Researcher: The target is a bacterial DUF559 domain-containing protein: MKQRAQDLRRNMTDAENRMWYYLRNRRLDGYKFVREHVIGNYIADFVCREKKLIVEIDGGQHMDAIAYDSFRTKELESRGYRVLRIWNHEVFTNIQGVMDSILNLLKT

The starting nanobody is: EVQVVESGGGLVQPGGSLRLSCAASGFTSGFTSRYVAWYRQAPGNQHERVAIITRRGAAAYPDSVKGRFTISRDNAKNTGYLQMNSLKSEDTAVYYCARIEGGDSYPYGKAYWGQGTQVTVSS

Modelled complex:
């Protein structure tokens, strides 16, 4: 079980870097993303400021994490942002589907 | 076995400063925490996150400490810091360092906590 926990930690970092590869330099249909953007008391993984879209990588859920995520999401939404959560596994297994989901929201 | 140890707490007068340190050991070679965060808890209160910083140095603070507290980290030493200036009696609490590996929505379960260091602000 130590190796599995270690792998999960590495996967989150790798998922962030993989997402950034596809989002950086306006690579997704010309939209500009920034990473690690401070919004109020929170740090968002990736943000398209022009469209007020936050993209977050999610590594797992607990009951306590679910309640915290709802509060955080409401705070970000009160500031005008939409929040899309992407399971970190999908970043590795279906990156095109992830990018299609992001692009769909950017165009709405 | 991962160990997180806080240090630097103490008794200070209002308006004073303290610098807390958060050392971590027991991670595999080359590993650094995705986030370092500081929480505090006064007796009878719920814990409050007072600072969080990413591996690349982006930091966020609640309004209660913004402008007075500064979080930093030295990734080479696997150590986090909290500089606390202009301390008030309301800042009296036990301060805990958390090494967070998931999203910032995981203050539990996927984080490694120290035992805490007491900060007391009293005239």
């Amino acid at each position: 079980m130590k190796q599995r926990a270690q792998d999960l930690r590495r996967n989150m970092t790798d998922a962030e870097n993989r997402m950034w590869y596809y989002l950086r330099n306006r690579r997704l249909d010309g939209y500009k993303f920034v990473r690690e953007h401070v919004i109020g008391n929170y740090i968002a993984d990736f943000v398209c400021r022009e469209k007020k879209l936050i993209v977050e990588i999610d590594g797992g859920q607990h009951m306590d994490a679910i309640a915290y995520d709802s509060f955080r999401t409401k705070e970000l939404e009160s500031r005008g942002y939409r929040v899309l959560r992407i399971w970190n596994h999908e970043v590795f297994t279906n990156i095109q589907g992830v990018m299609d989901s992001i692009l769909n929201l950017l165009k709405t | 076995e991962v160990q997180v140890v806080e240090s630097g707490g103490g008794l200070v007068q209002p308006g004073g400063s303290l610098r807390l340190s958060c050392a971590a050991s027991g991670f595999t070679s080359g590993f650094t925490s995705r986030y370092v965060a500081w929480y505090r808890q006064a007796p009878g209160n719920q814990h409050e996150r007072v600072a969080i910083i990413t591996r690349r140095g982006a930091a966020a603070y609640p309004d209660s400490v913004k402008g007075r507290f500064t979080i930093s980290r030295d990734n080479a030493k696997n150590t986090g810091y909290l500089q606390m200036n202009s301390l008030k009696s309301e800042d009296t609490a036990v301060y805990y360092c958390a090494r967070i590996e998931g999203g910032d929505s995981y203050p539990y379960g996927k984080a490694y906590w120290g035992q805490g260091t007491q900060v007391t602000v009293s005239s």

How does it sit on the target?

Modeller: All structures and binding changes here are computed predictions, not experimental observations. Numbering runs sequentially along each chain, without an antibody scheme. The binder's CDR1 reaches target Gln6, Arg9, Met12, Glu16 and Asp45. CDR2 lies against target strand residues Glu36 and Ile43, the framework meets target Asn41, and CDR3 touches target Arg9 and the helix carrying Tyr68 and Arg72. Each mutant is compared with the parent sequence, meaning the best design so far.

Researcher: In CDR1, Thr28 hydrogen-bonds to target Gln6. What does T28S do?

Modeller: The mutant is expected to be a comparable binder, so the parent sequence stays. Serine keeps the hydrogen bond, suggesting that threonine's methyl group adds little.

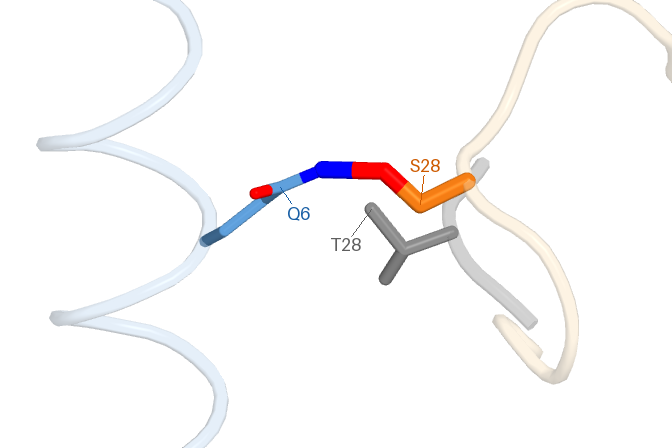
T28S beside target Gln6, with the old side chain gray, the new one orange and target residues blue. Only one of the repeated predictions is pictured each time, with dashes for its possible hydrogen bonds; only those that persist from model to model count as bonds in the text.

Researcher: CDR1's Arg34 rests against target Met12 and forms salt bridges with Glu16 and Asp45. What about R34N?

Modeller: It is expected to be a weaker binder and is set aside. No reliable pose emerges, but a short, neutral asparagine probably cannot replace those charge pairs.

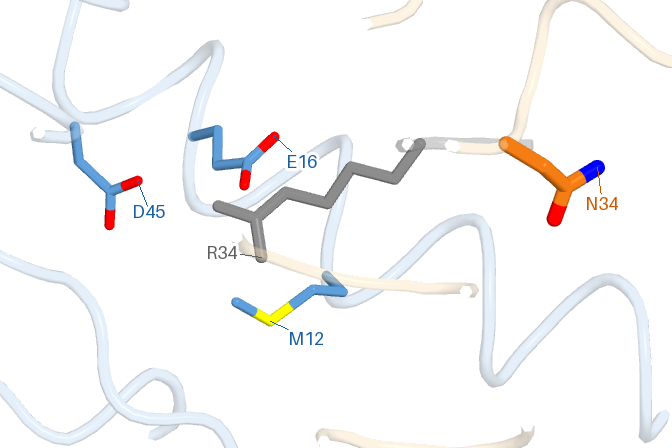
R34N with target Met12, Glu16 and Asp45.

Researcher: And S105V, where CDR3's serine lies against target Tyr68?

Modeller: Predicted binding is about the same, and Ser105 stays. Valine touches target Tyr68 and Arg72, but losses elsewhere, including binder Tyr35's hydrogen bond, may offset that.

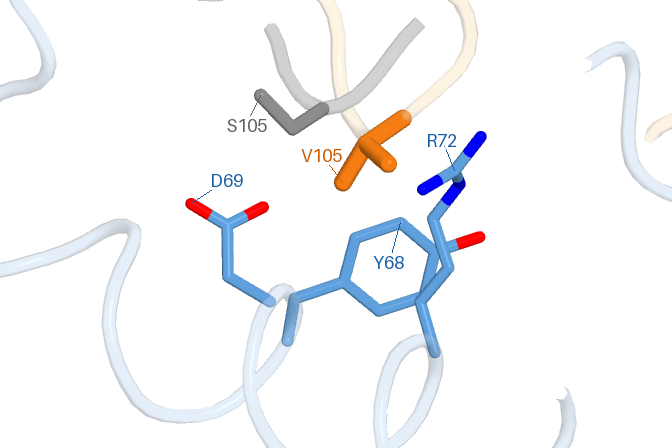
S105V with target Tyr68, Asp69 and Arg72.

Researcher: Gly102 in CDR3 only grazes target Met12. How does G102F fare?

Modeller: This is expected to be a similar binder and is not kept. The ring settles against target Leu8 and Met12, while binder Arg34, Tyr35 and Tyr106 lose contacts, perhaps cancelling the hydrophobic gain.

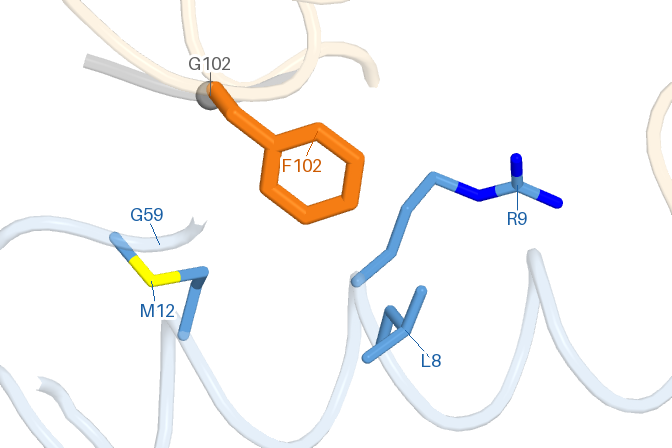
G102F with target Leu8, Arg9 and Met12.

Researcher: What about Y108R, at a CDR3 tyrosine that brushes target Asp64?

Modeller: Expected binding hardly changes, so Tyr108 remains. Arginine forms salt bridges with target Asp58 and Asp69 but also approaches Arg72 and Arg85, so attraction and repulsion may balance.

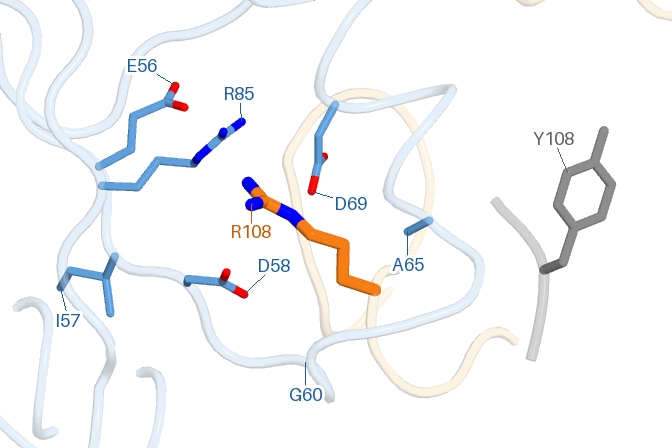
Y108R near target Asp58, Asp69 and Arg85, with the old binder laid onto the new pose.

Researcher: Suppose R34H comes with D104Y. Binder Arg34 pairs with target Glu16 and Asp45, and CDR3's Asp104 with target Arg72.

Modeller: That mutant is expected to be a far weaker binder and is dropped. Its placement is uncertain. Both mutations remove charges that formed salt bridges, a plausible cause, though their shares cannot be separated.

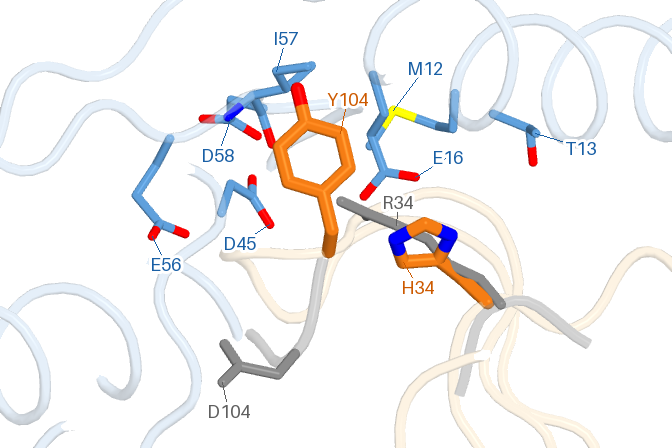
R34H and D104Y laid onto the earlier design's pose, near target Met12, Glu16 and Asp45.

Researcher: G103R and K110Y come together in CDR3. Gly103 has no steady contact, and Lys110 skims target Leu8 and Gly59. What happens?

Modeller: The result is expected to be a stronger binder and becomes the parent sequence. Arg103 forms a salt bridge with target Asp69, despite nearby Arg72 and Arg85, and Tyr110 leans on target Leu8. Elsewhere, binder Arg34, Glu101 and Tyr112 gain contacts, though Arg34 and Tyr35 let go of target Asp45. The charge pair, the aromatic packing or both could explain the gain.

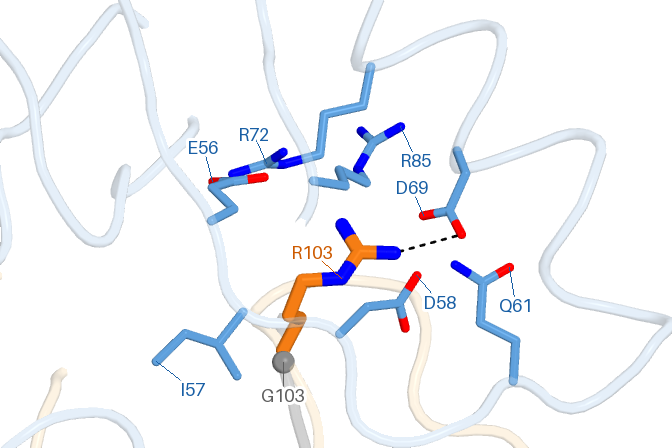
G103R with target Asp58, Asp69, Arg72 and Arg85.

Researcher: What of A59T with R103S? CDR2's Ala59 lightly touches target Val38 and Ile43, while binder Arg103 pairs with target Asp69.

Modeller: A weaker binder is expected, so neither is kept. Thr59 grazes target Val38, and Ser103 scarcely reaches target Gln61 and Asp69. The lost salt bridge may matter, but this pair does not isolate it.

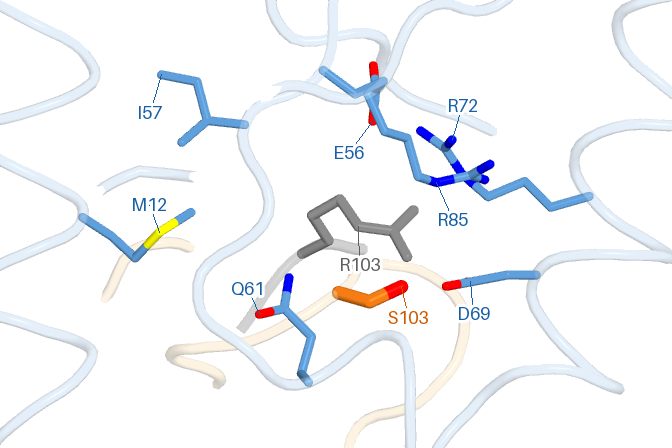
R103S with target Gln61, Asp69 and Arg72.

Researcher: Binder Asp104 now hydrogen-bonds to target Ile43's backbone and, through its own backbone, to target Tyr68, besides pairing with Arg72. What does D104W do?

Modeller: It is expected to be a much weaker binder, and Asp104 stays. No dependable pose is available, but tryptophan removes the charge and may be hard to accommodate.

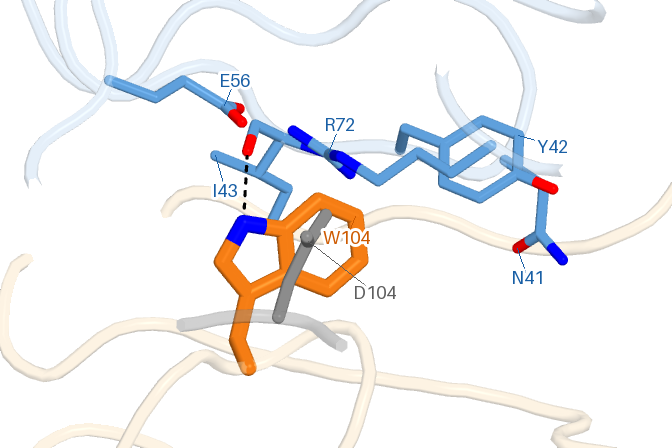
D104W with target Tyr42, Ile43 and Arg72.

Researcher: And S105L with Y108K? Binder Ser105 now just brushes target Tyr68, and binder Tyr108 lies against target His62 and Asp64.

Modeller: This mutant is expected to be a far weaker binder and is discarded. It cannot be placed reliably, so contacts do not explain the loss. Each position tolerated a different mutation earlier, and neither can be singled out.

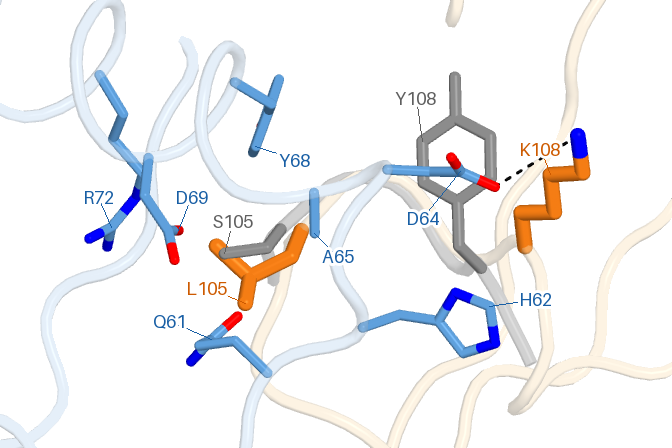
S105L and Y108K with target His62, Asp64 and Tyr68.

Researcher: Glu101 in CDR3 sits against target Ala5 and Arg9. How about E101F?

Modeller: It is expected to be a stronger binder and is carried forward as the parent sequence. Phenylalanine rests on target Arg9, binder Phe31 gains target Arg10, and binder Arg34 regains its bridge to target Asp45, though some other contacts with Arg9 go. An aromatic face can suit arginine's flat charged group and long stem, which may be the advantage here.

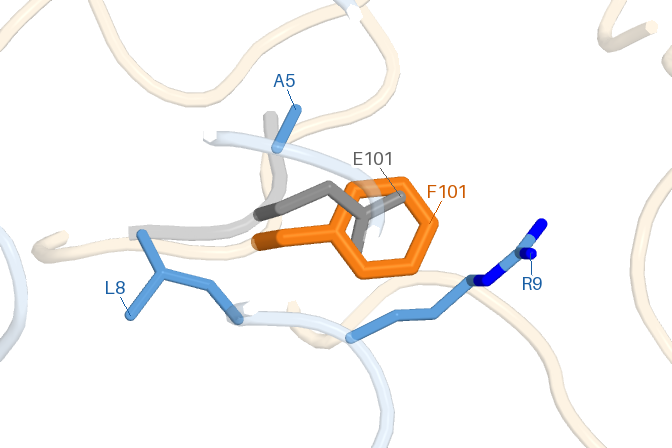
E101F with target Ala5, Leu8 and Arg9.

Researcher: CDR2's Ile52 nestles against target Ile43. What follows from I52S?

Modeller: A far weaker binder is expected, so Ile52 stays. Serine hardly reaches target Ile43, and binder Arg34, Arg55 and Ala60 lose contacts, although others appear. A small polar group probably leaves this hydrophobic spot poorly covered.

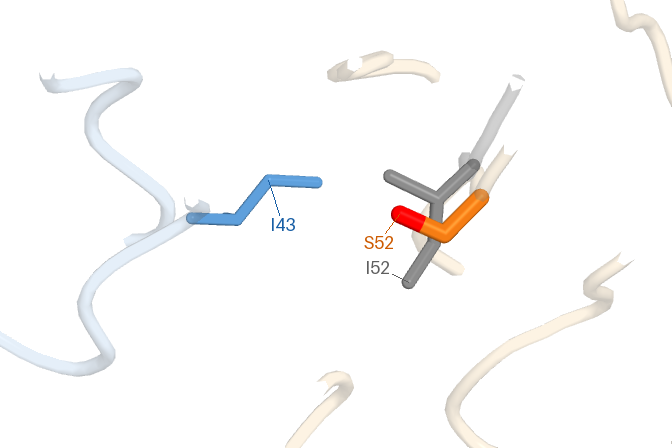
I52S with target Ile43.

Researcher: How do A59T and R103S fare on this parent sequence? Ala59 still skims target Val38 and Ile43, while Arg103 touches target Asp58 and pairs with Asp69.

Modeller: The mutant is again expected to be a weaker binder and is not kept. Both new residues make only glancing contacts, and binder Arg56 loses its packing against target Arg35 and Glu36. Either mutation could contribute.

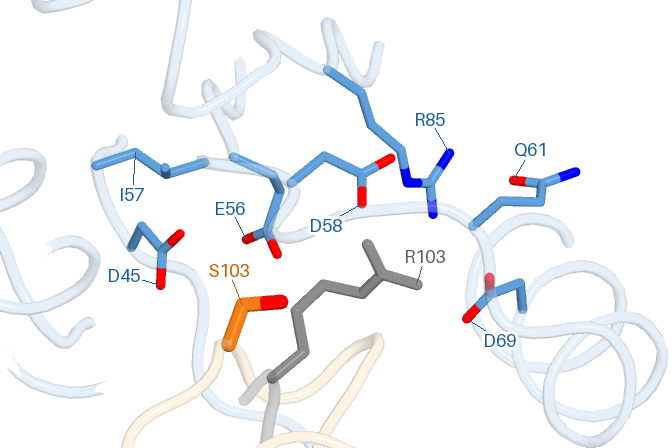
R103S with target Glu56, Asp58 and Asp69.

Researcher: What about D104Y alone? The aspartate bonds to target Ile43's backbone and pairs with Arg72.

Modeller: It is expected to be a weaker binder, leaving the parent sequence unchanged. Tyrosine lies against target Arg72, but that packing apparently cannot replace the salt bridge and hydrogen bond.

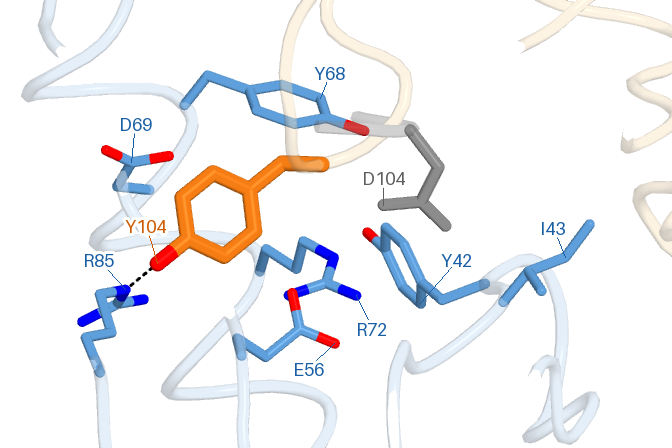
D104Y with target Ile43, Tyr68 and Arg72.

Researcher: And R103N alone, at the arginine that meets target Asp58 and Asp69?

Modeller: A weaker binder is expected, and Arg103 remains. Asparagine only brushes target Met12, Ile57 and Gln61. This isolates the position and suggests that arginine's reach and charge matter.

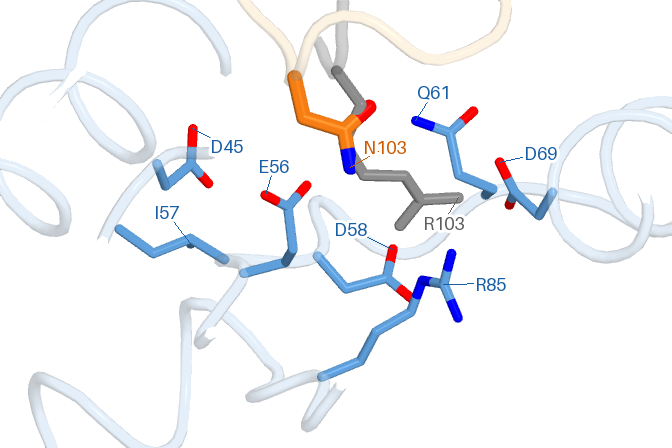
R103N with target Ile57, Asp58, Gln61 and Asp69.

Researcher: What does R103D do at the same site, beside target Asp58 and Asp69?

Modeller: That mutant is expected to be a far weaker binder and is dropped. Aspartate pairs with target Arg85 but sits close to Glu56, Asp58 and Asp69. Repulsion from this acidic cluster probably explains why it costs more than neutral asparagine.

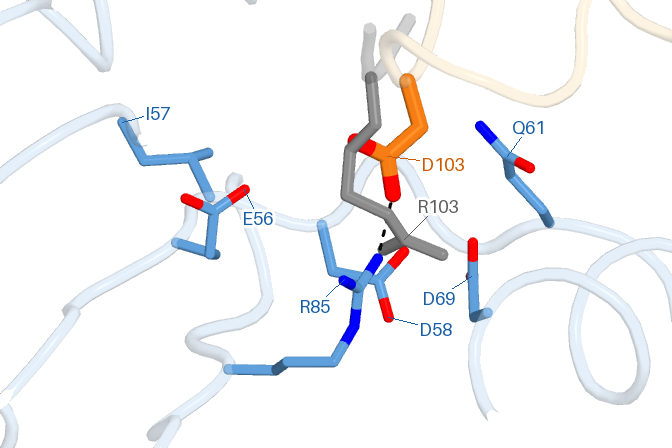
R103D with target Glu56, Asp58, Asp69 and Arg85.

Researcher: CDR3's Tyr106 hydrogen-bonds to target Asp64 and rests on Ala65 and Tyr68. What about Y106G?

Modeller: It is expected to be a stronger binder and becomes the parent sequence. Glycine scarcely touches target Tyr68, while binder Tyr108 gains contact with target Ala65. The contacts alone do not explain this; glycine's flexibility may let the loop settle more comfortably.

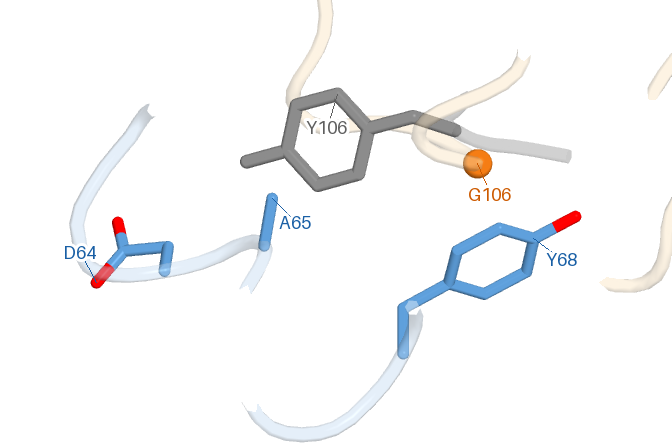
Y106G with target Asp64, Ala65 and Tyr68.

Researcher: Tyr35 in CDR1 hydrogen-bonds to target Asp45. How does Y35H fare?

Modeller: The mutant is expected to be a weaker binder, so Tyr35 stays. Histidine lies against target Glu36 and Ile43, perhaps too short to reach Asp45. Binder Thr54 and Arg55 also lose hydrogen bonds, which a new bridge from binder Arg103 to target Glu56 apparently does not offset.

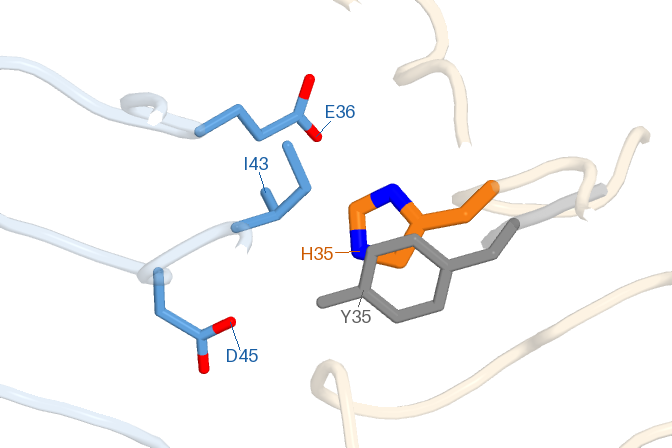
Y35H with target Glu36, Ile43 and Asp45.

Researcher: Binder Asp104 now touches and hydrogen-bonds to target Tyr68, still pairing with Arg72. What does D104S do?

Modeller: A far weaker binder is expected, and Asp104 is retained. Serine only grazes target Ile43 and Arg72. Since small and large replacements both lose ground, the missing carboxylate is a likelier common cause than crowding.

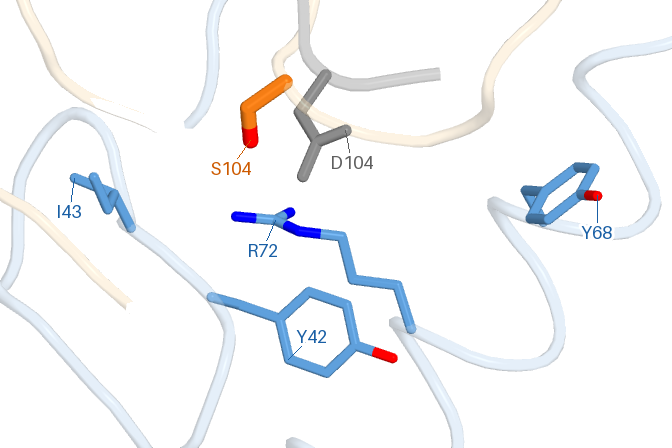
D104S with target Ile43, Tyr68 and Arg72.

Researcher: Which design ranks highest overall?

Modeller: The one carrying E101F, G103R, Y106G and K110Y. It is expected to be a far stronger binder than the start, and its interface is predicted with confidence: EVQVVESGGGLVQPGGSLRLSCAASGFTSGFTSRYVAWYRQAPGNQHERVAIITRRGAAAYPDSVKGRFTISRDNAKNTGYLQMNSLKSEDTAVYYCARIFGRDSGPYGYAYWGQGTQVTVSS

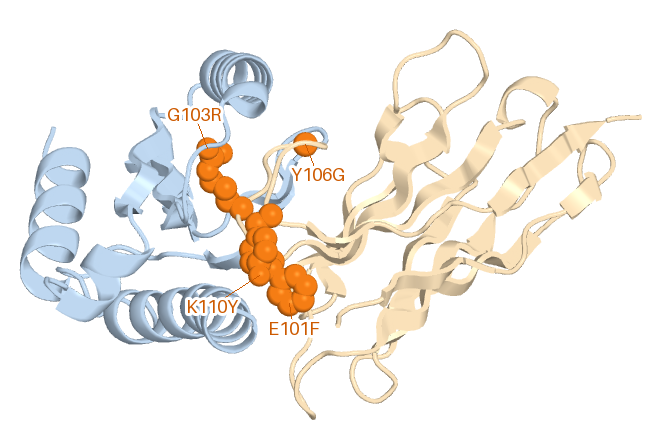
The final complex, with the target pale blue, the binder pale orange and side chains that differ from the start as orange spheres.

Researcher: What does this target want from a binder?

Modeller: The predictions favor well-placed charges. Binder Arg34 pairs with target Glu16 and Asp45, binder Arg103 reaches target Asp58 and Asp69, and binder Asp104 meets target Arg72.

Around these, they favor hydrophobic Ile52 against target Ile43, Tyr35 within hydrogen-bonding reach of target Asp45, and aromatic Phe101 on target Arg9. Binder Tyr110 also ends up on that arginine, though its own contribution is never isolated. Glycine is preferred to tyrosine at binder position 106, so more contact need not mean stronger predicted binding. The single mutations at binder positions 28, 102, 105 and 108 make little difference.

On the binder, the predictions argue against removing the charges at 34, 103 or 104, placing an acid at 103, shrinking Ile52 to serine, replacing Tyr35 with histidine, or combining Leu105 with Lys108.